Scientist: The target is a helix-turn-helix transcriptional regulator from Atopobiaceae: MLHAMQIIPDVARTHVCTQVEVDMRSMLKVRLFEADMSQKELAERVGVSKDTVWRWTTDEGVGSMTLRRAVEVSEVLGCDVDGQFGLFRR

The starting minibinder is: DDEESDKILLRIYLAARSTFRRIRENGGKASENDKKKLSEIEEILSFMLKHQDDNDDLHLFFSLLSQ

Folding the sequences together gives this model.
């Protein structure tokens, strides 16, 4: 129910996220290597902590990336958000 | 809770692209599973369009999806 999402507690939002299943495996280390850029350098250019960038390099942590951050990272690295040369494994 | 909504948009974006790719590879014919996934995505997007004031993230989403 669309209205239910407006007033949804955290548990209900988690259920919606689970219903939209997607395989999120990180390719960020590969894109950093291709750009000859360190995790620290990416963190500085995007404006996040190095720990945040490290989290994005792991399959367990890449799901914490927002769409806006994915666009910013792809622009800095000269790659795509998704696809053959994207931030996520095809 | 804007951060959780922003994370949902990335997941929906990736799911939509994956679903569109599968349909394209299947000669333009959506499987029953792909139809279900699109219906779930459309439901979530309809909710966000009607009940959230954060147009910048949704604008970005549709701009990227149109590519």
């Amino acid at each position: 129910m669309l209205h239910a999402m407006q007033i949804i507690p955290d548990v209900a939002r988690t259920h919606v996220c689970t219903q939209v299943e997607v395989d999120m495996r990180s390719m960020l280390k590969v894109r950093l290597f291709e750009a000859d850029m360190s995790q620290k350098e990416l963190a500085e250019r995007v404006g996040v902590s190095k720990d945040t960038v490290w989290r994005w390099t792991t399959d367990e942590g890449v799901g914490s990336m927002t769409l806006r951050r994915a666009v910013e990272v792809s622009e800095v690295l000269g790659c795509d958000v998704d696809g053959q040369f994207g931030l996520f494994r095809r | 809770d804007d951060e959780e909504s922003d994370k949902i948009l990335l997941r929906i974006y990736l799911a939509a692209r994956s679903t569109f790719r599968r349909i394209r590879e299947n000669g333009g014919k959506a499987s029953e599973n792909d139809k279900k996934k699109l219906s779930e995505i459309e439901e979530i997007l309809s909710f966000m369009l009607k009940h959230q004031d954060d147009n910048d993230d949704l604008h970005l989403f549709f701009s990227l999806l149109s590519q």

Colleague: All structures and effects on binding here are a model's predictions, presumably reasonable but not measured.

Scientist: What does E43S/F47Y/H51E do to the binder? All sit in helix 2, where F47 grazes target A4 and the others make no lasting contact.

Colleague: It scores about level with the start, which remains the running best. The binder repositions and Y47 brushes target I7, but these positions seem to contribute little.

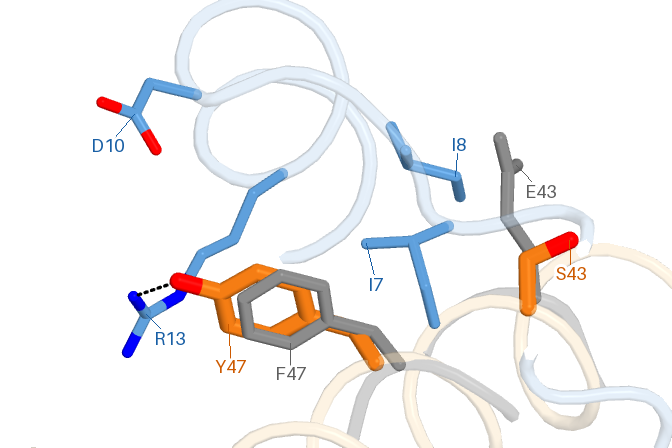
F47Y and E43S near target I7, I8, D10 and R13, with old side chains gray, new ones orange and target residues blue. In every panel, a dashed line is a polar contact in that particular model; some don't hold up in repeat predictions, and the text doesn't count them.

Scientist: And L14K/S46V/L60M? In helix 1, L14 rests against target M24, D82 and F88. In helix 3, L60 meets target L67 and V71, while S46 has no regular partner.

Colleague: That comes out far behind in the prediction, with no reliable placement of the binder. A charge among greasy side chains makes L14K a suspect, though the mutations aren't separated.

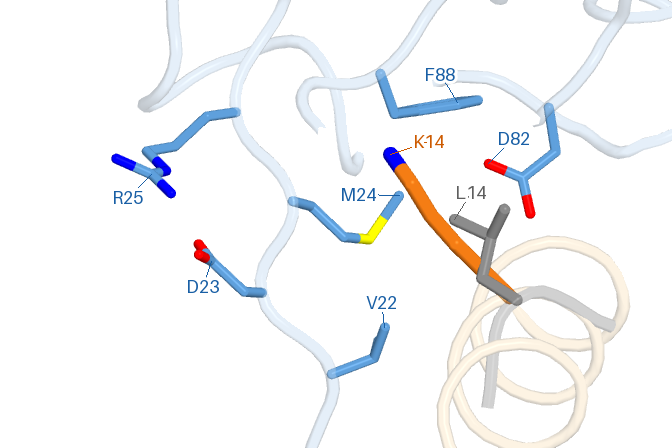
L14K overlaid on the earlier pose, near target M24, D82 and F88.

Scientist: What about F47Y alone, adding a hydroxyl to the ring that grazes target A4?

Colleague: The prediction is essentially unchanged, so F47 stays. The binder shifts and the tyrosine finds no consistent partner, suggesting a peripheral position.

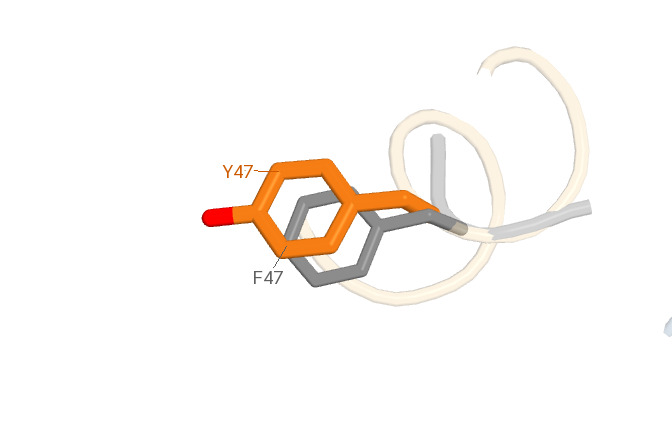
F47Y, with no target residue close enough to draw.

Scientist: How does L10F fare? That helix 1 leucine nestles among target M24, M65, T66, L67 and F88.

Colleague: It scores far below the start, and the model cannot settle on a binding arrangement. The ring is hydrophobic too, but probably too bulky and rigid for that space.

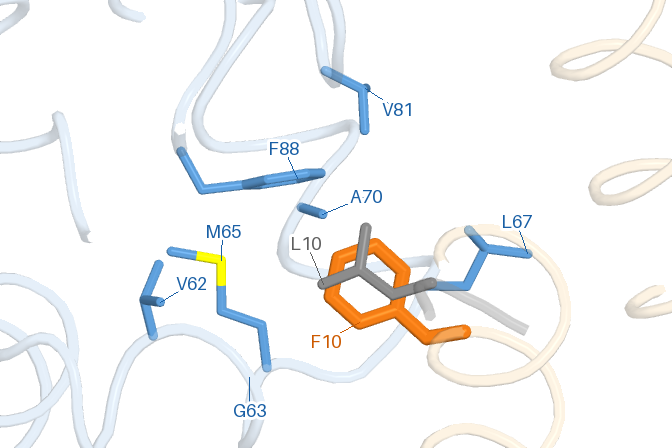
L10F among target M65, L67, A70, V81 and F88.

Scientist: Take D1E/L14Y/E43V. Of these, only L14 has steady partners, target M24, D82 and F88.

Colleague: This mutant comes out behind. Y14 lies against target V22, M24 and F88 and hydrogen-bonds to the backbone of D23 and R89, while V43 reaches target V11. But the binder moves, and its R17 no longer packs against target D82. The larger ring may be responsible, though it isn't isolated.

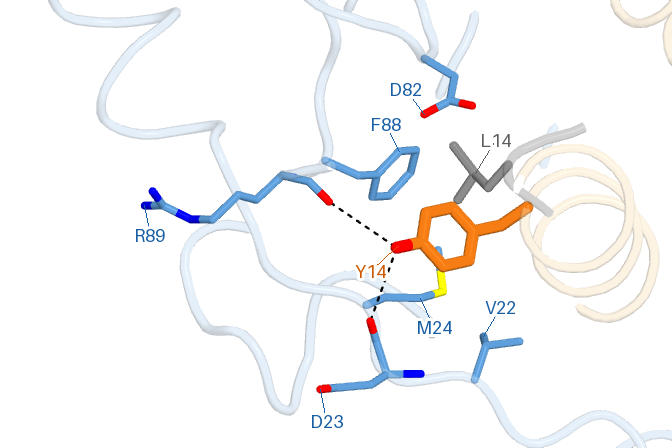
L14Y beside target V22, D23, M24, F88 and R89.

Scientist: And L14Y/R17Y/F47Y? Besides the L14 and F47 contacts, this involves helix 1's R17, which forms a salt bridge with target D82.

Colleague: It lands far below the start, without a credible docking. Tyrosine cannot replace that charge pairing, which plausibly adds to any strain from Y14.

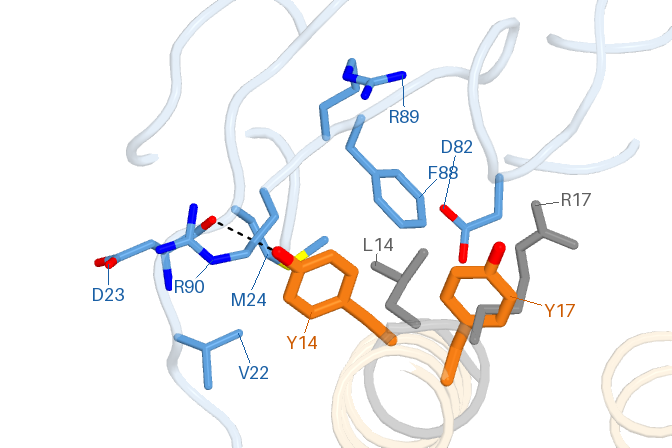
L14Y and R17Y near target M24, D82, F88 and R90.

Scientist: What happens with L60Y, at the leucine touching target L67 and V71?

Colleague: The prediction puts it far behind, and no dependable complex emerges. A long ring with a polar tip probably fits poorly against those aliphatic side chains.

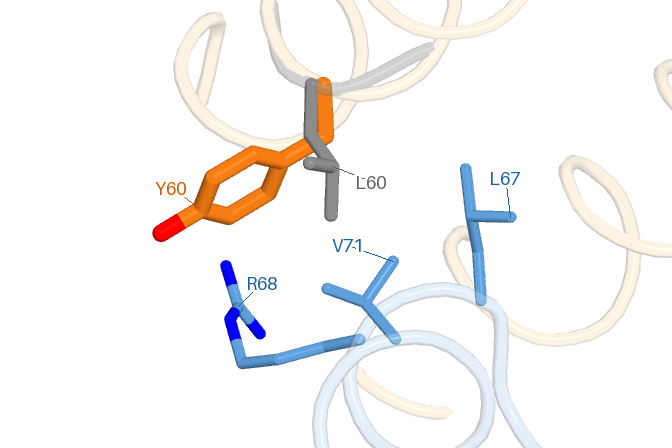
L60Y overlaid on the earlier pose, by target L67, R68 and V71.

Scientist: How about L14E, facing target M24, D82 and F88?

Colleague: It scores far below the start, with the binder's position left uncertain. A carboxylate there would probably be partly buried and repelled by D82. Every replacement so far is consistent with this site preferring a medium-sized, nonpolar side chain.

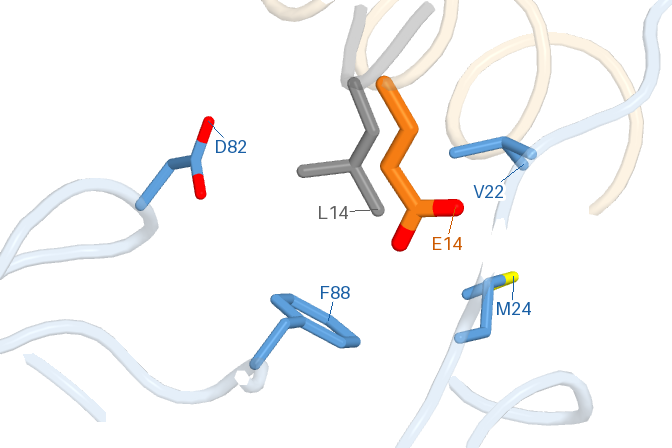
L14E overlaid on the earlier pose, near target V22, M24, D82 and F88.

Scientist: And L60A, shortening the side chain against target L67 and V71?

Colleague: Far behind, again with no trustworthy placement. Alanine likely leaves a gap where tyrosine would crowd, so leucine's size seems to matter.

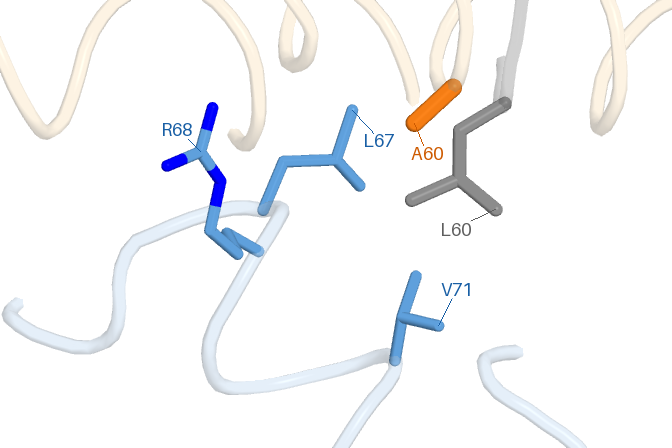
L60A opposite target L67, R68 and V71.

Scientist: What does K7Q do? That helix 1 lysine leans on target S64.

Colleague: It comes out ahead in the prediction and becomes the running best. Q7 still meets S64, and the binder resettles: its K37 reaches target Q19, while L10 loses target T66 and I44 loses target V16. A neutral amide may suit this uncharged spot, but the contacts don't clearly explain the gain.

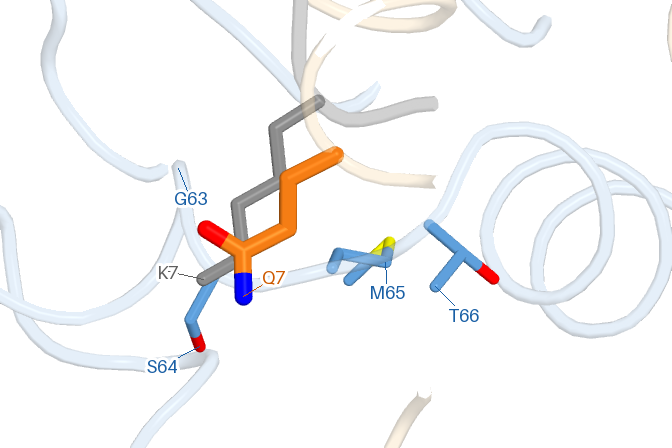
K7Q beside target G63, S64, M65 and T66.

Scientist: On that background, what about R17K? The arginine pairs with target D82 but also lies near the positive target R90.

Colleague: It scores below the running best. Lysine keeps the charge, yet only skims D82 and loses the salt bridge. Arginine's reach and broad guanidinium group probably make the pairing easier.

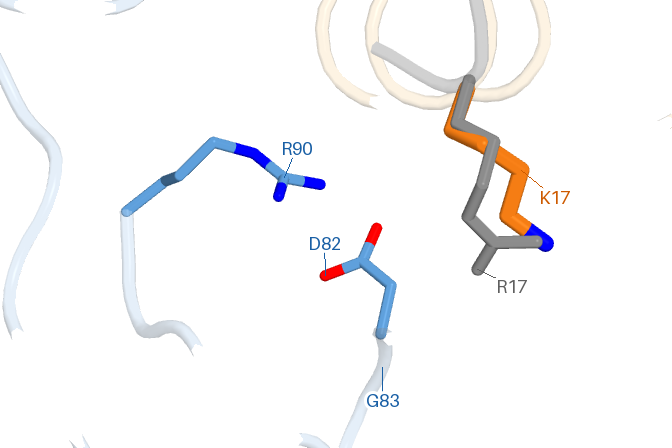
R17K near target D82, G83 and R90.

Scientist: And D6S, where the helix 1 aspartate sits against target T66?

Colleague: This scores above the running best and replaces it, joining K7Q. S6 keeps T66, and its backbone hydrogen-bonds to that of target L67. Binder Q7 bonds to the backbone of target S64, and both Q7 and L10 gain T66, although binder R11 loses a salt bridge to target E21. A smaller, neutral residue may let the backbones draw closer.

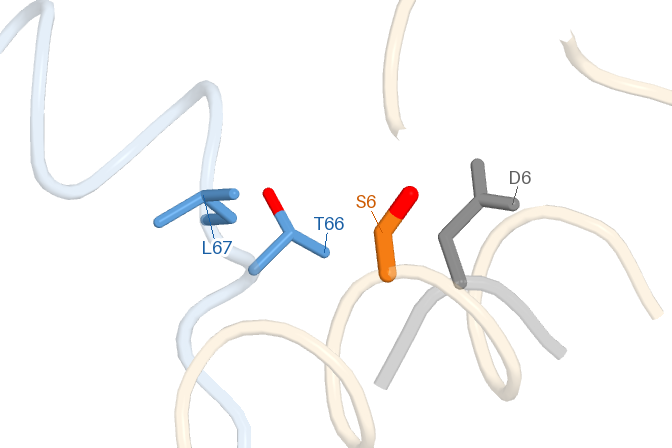
D6S next to target T66 and L67.

Scientist: What about F61Y, at the helix 3 ring resting on target L67?

Colleague: It falls behind in the prediction. Y61 only brushes L67, and the binder shifts. Its E4 gains a salt bridge to target R13, but S6 loses the backbone hydrogen bond. The hydroxyl may be awkward at this nonpolar contact.

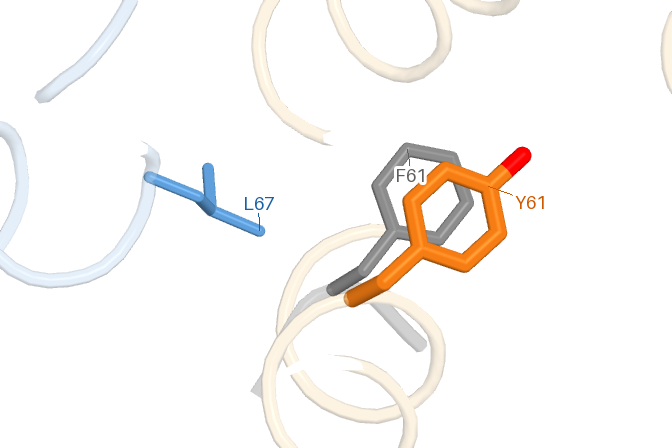
F61Y beside target L67.

Scientist: Consider R22L/E40N/F47M. Binder R22 has no lasting partner, E40 in helix 2 skims target Q19 and V20, and F47 now lies against target R13.

Colleague: It scores on a par with the running best and isn't kept. The binder moves, N40 grazes Q19, and neither L22 nor M47 holds a contact. The ring at 47 appears dispensable.

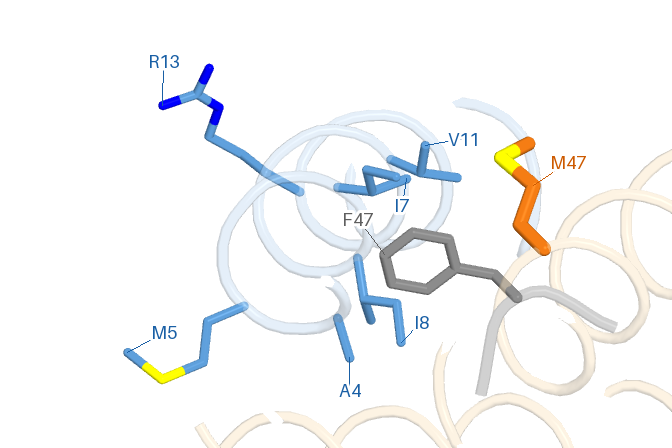
F47M near target A4, I7, V11 and R13.

Scientist: And E40Q/I44T/M48L, all in helix 2? E40 skims target Q19 and V20, I44 covers target V16, C17 and V20, and M48 has no steady contact.

Colleague: The mutant comes out ahead, and all three mutations carry forward. Q40 settles against Q19, T44 only lightly meets V16 and V20, and L48 stays clear. Binder I12 gains target V20. The neutral amide or the smaller threonine may improve the fit, but neither can be credited individually.

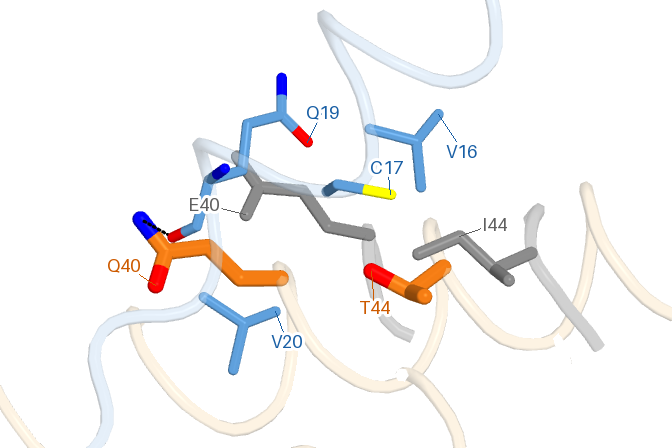
I44T and E40Q facing target V16, C17, Q19 and V20.

Scientist: What does L60V do? The leucine now touches target L67, R68 and V71.

Colleague: It scores far below the running best. Valine retains only L67, while binder Y13 loses target L67 and binder L64 loses target V71. The shorter, branched side chain apparently can't span the patch, and neighboring contacts loosen too.

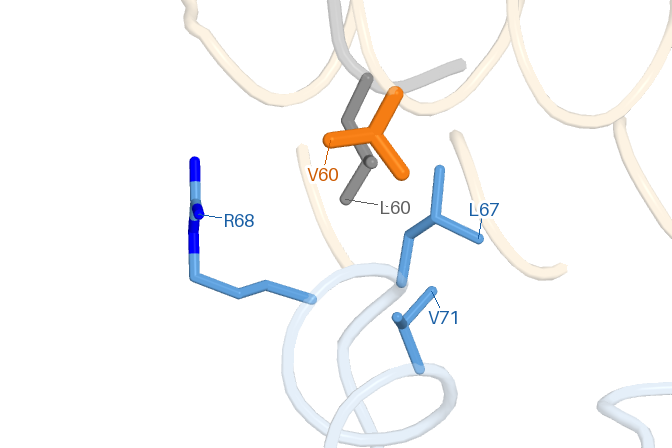
L60V opposite target L67, R68 and V71.

Scientist: And S6D/R17K/D34T? S6 meets target T66 and bonds to the L67 backbone, R17 pairs with target D82, and D34 in helix 2 has no regular partner.

Colleague: That comes out far behind. D6 and K17 still touch T66 and D82, but the backbone bond and salt bridge both disappear. Each of those residues fared worse in a single comparison earlier, so their costs probably combine.

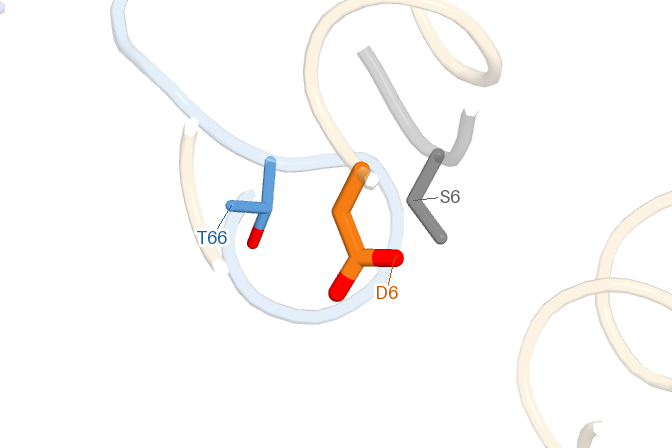
S6D beside target T66.

Scientist: How about E3H/S6A/L60V? Binder E3 grazes target T66, S6 holds T66 and L67, and L60 spans target L67, R68 and V71.

Colleague: The prediction places it far below the running best. H3 makes no lasting contact, A6 keeps T66 without the backbone bond, and V60 reaches only L67. L60V alone gave a large drop, so this says little about the other mutations.

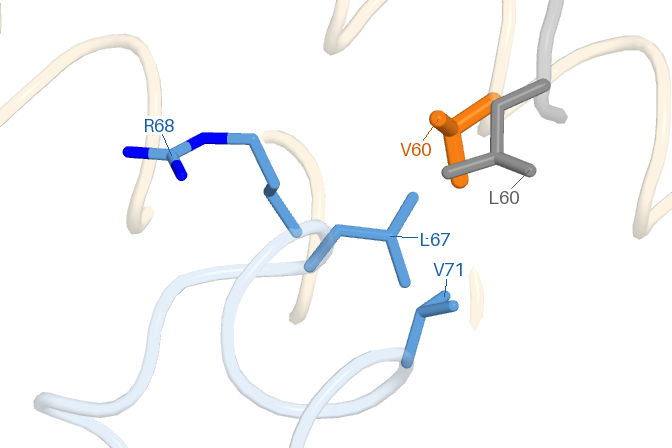
L60V near target L67, R68 and V71.

Scientist: Which design is best overall?

Colleague: The one carrying D6S/K7Q/E40Q/I44T/M48L, which scores far above the start and has a confidently predicted interface: DDEESSQILLRIYLAARSTFRRIRENGGKASENDKKKLSQIEETLSFLLKHQDDNDDLHLFFSLLSQ

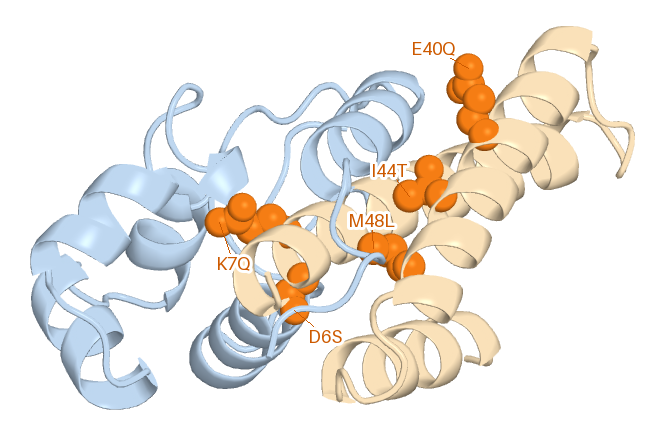
The final complex, with the target pale blue, the binder pale orange and the side chains changed from the start as orange spheres.

Scientist: So what does this target want from a binder?

Colleague: The predictions favor a closely fitted hydrophobic core. Binder L10 and L14 cover the region around target M24 and F88, while L60 and F61, alongside L9, Y13 and L64, gather around target L67. Leucine is preferred at 10, 14 and 60, and phenylalanine at 61.

Around that core, they favor arginine at 17 to pair with target D82, and neutral polar residues, serine at 6 and glutamine at 7, beside target S64 to L67. Binder D57 also pairs with target R68, though it was never varied. Helix 2 looks more tolerant, with Q40, T44 and L48 favored as a set.

The changes to avoid, by these predictions, are rings in place of the core leucines, charge at 14, shorter side chains at 60, a hydroxyl on the ring at 61, and lysine at 17.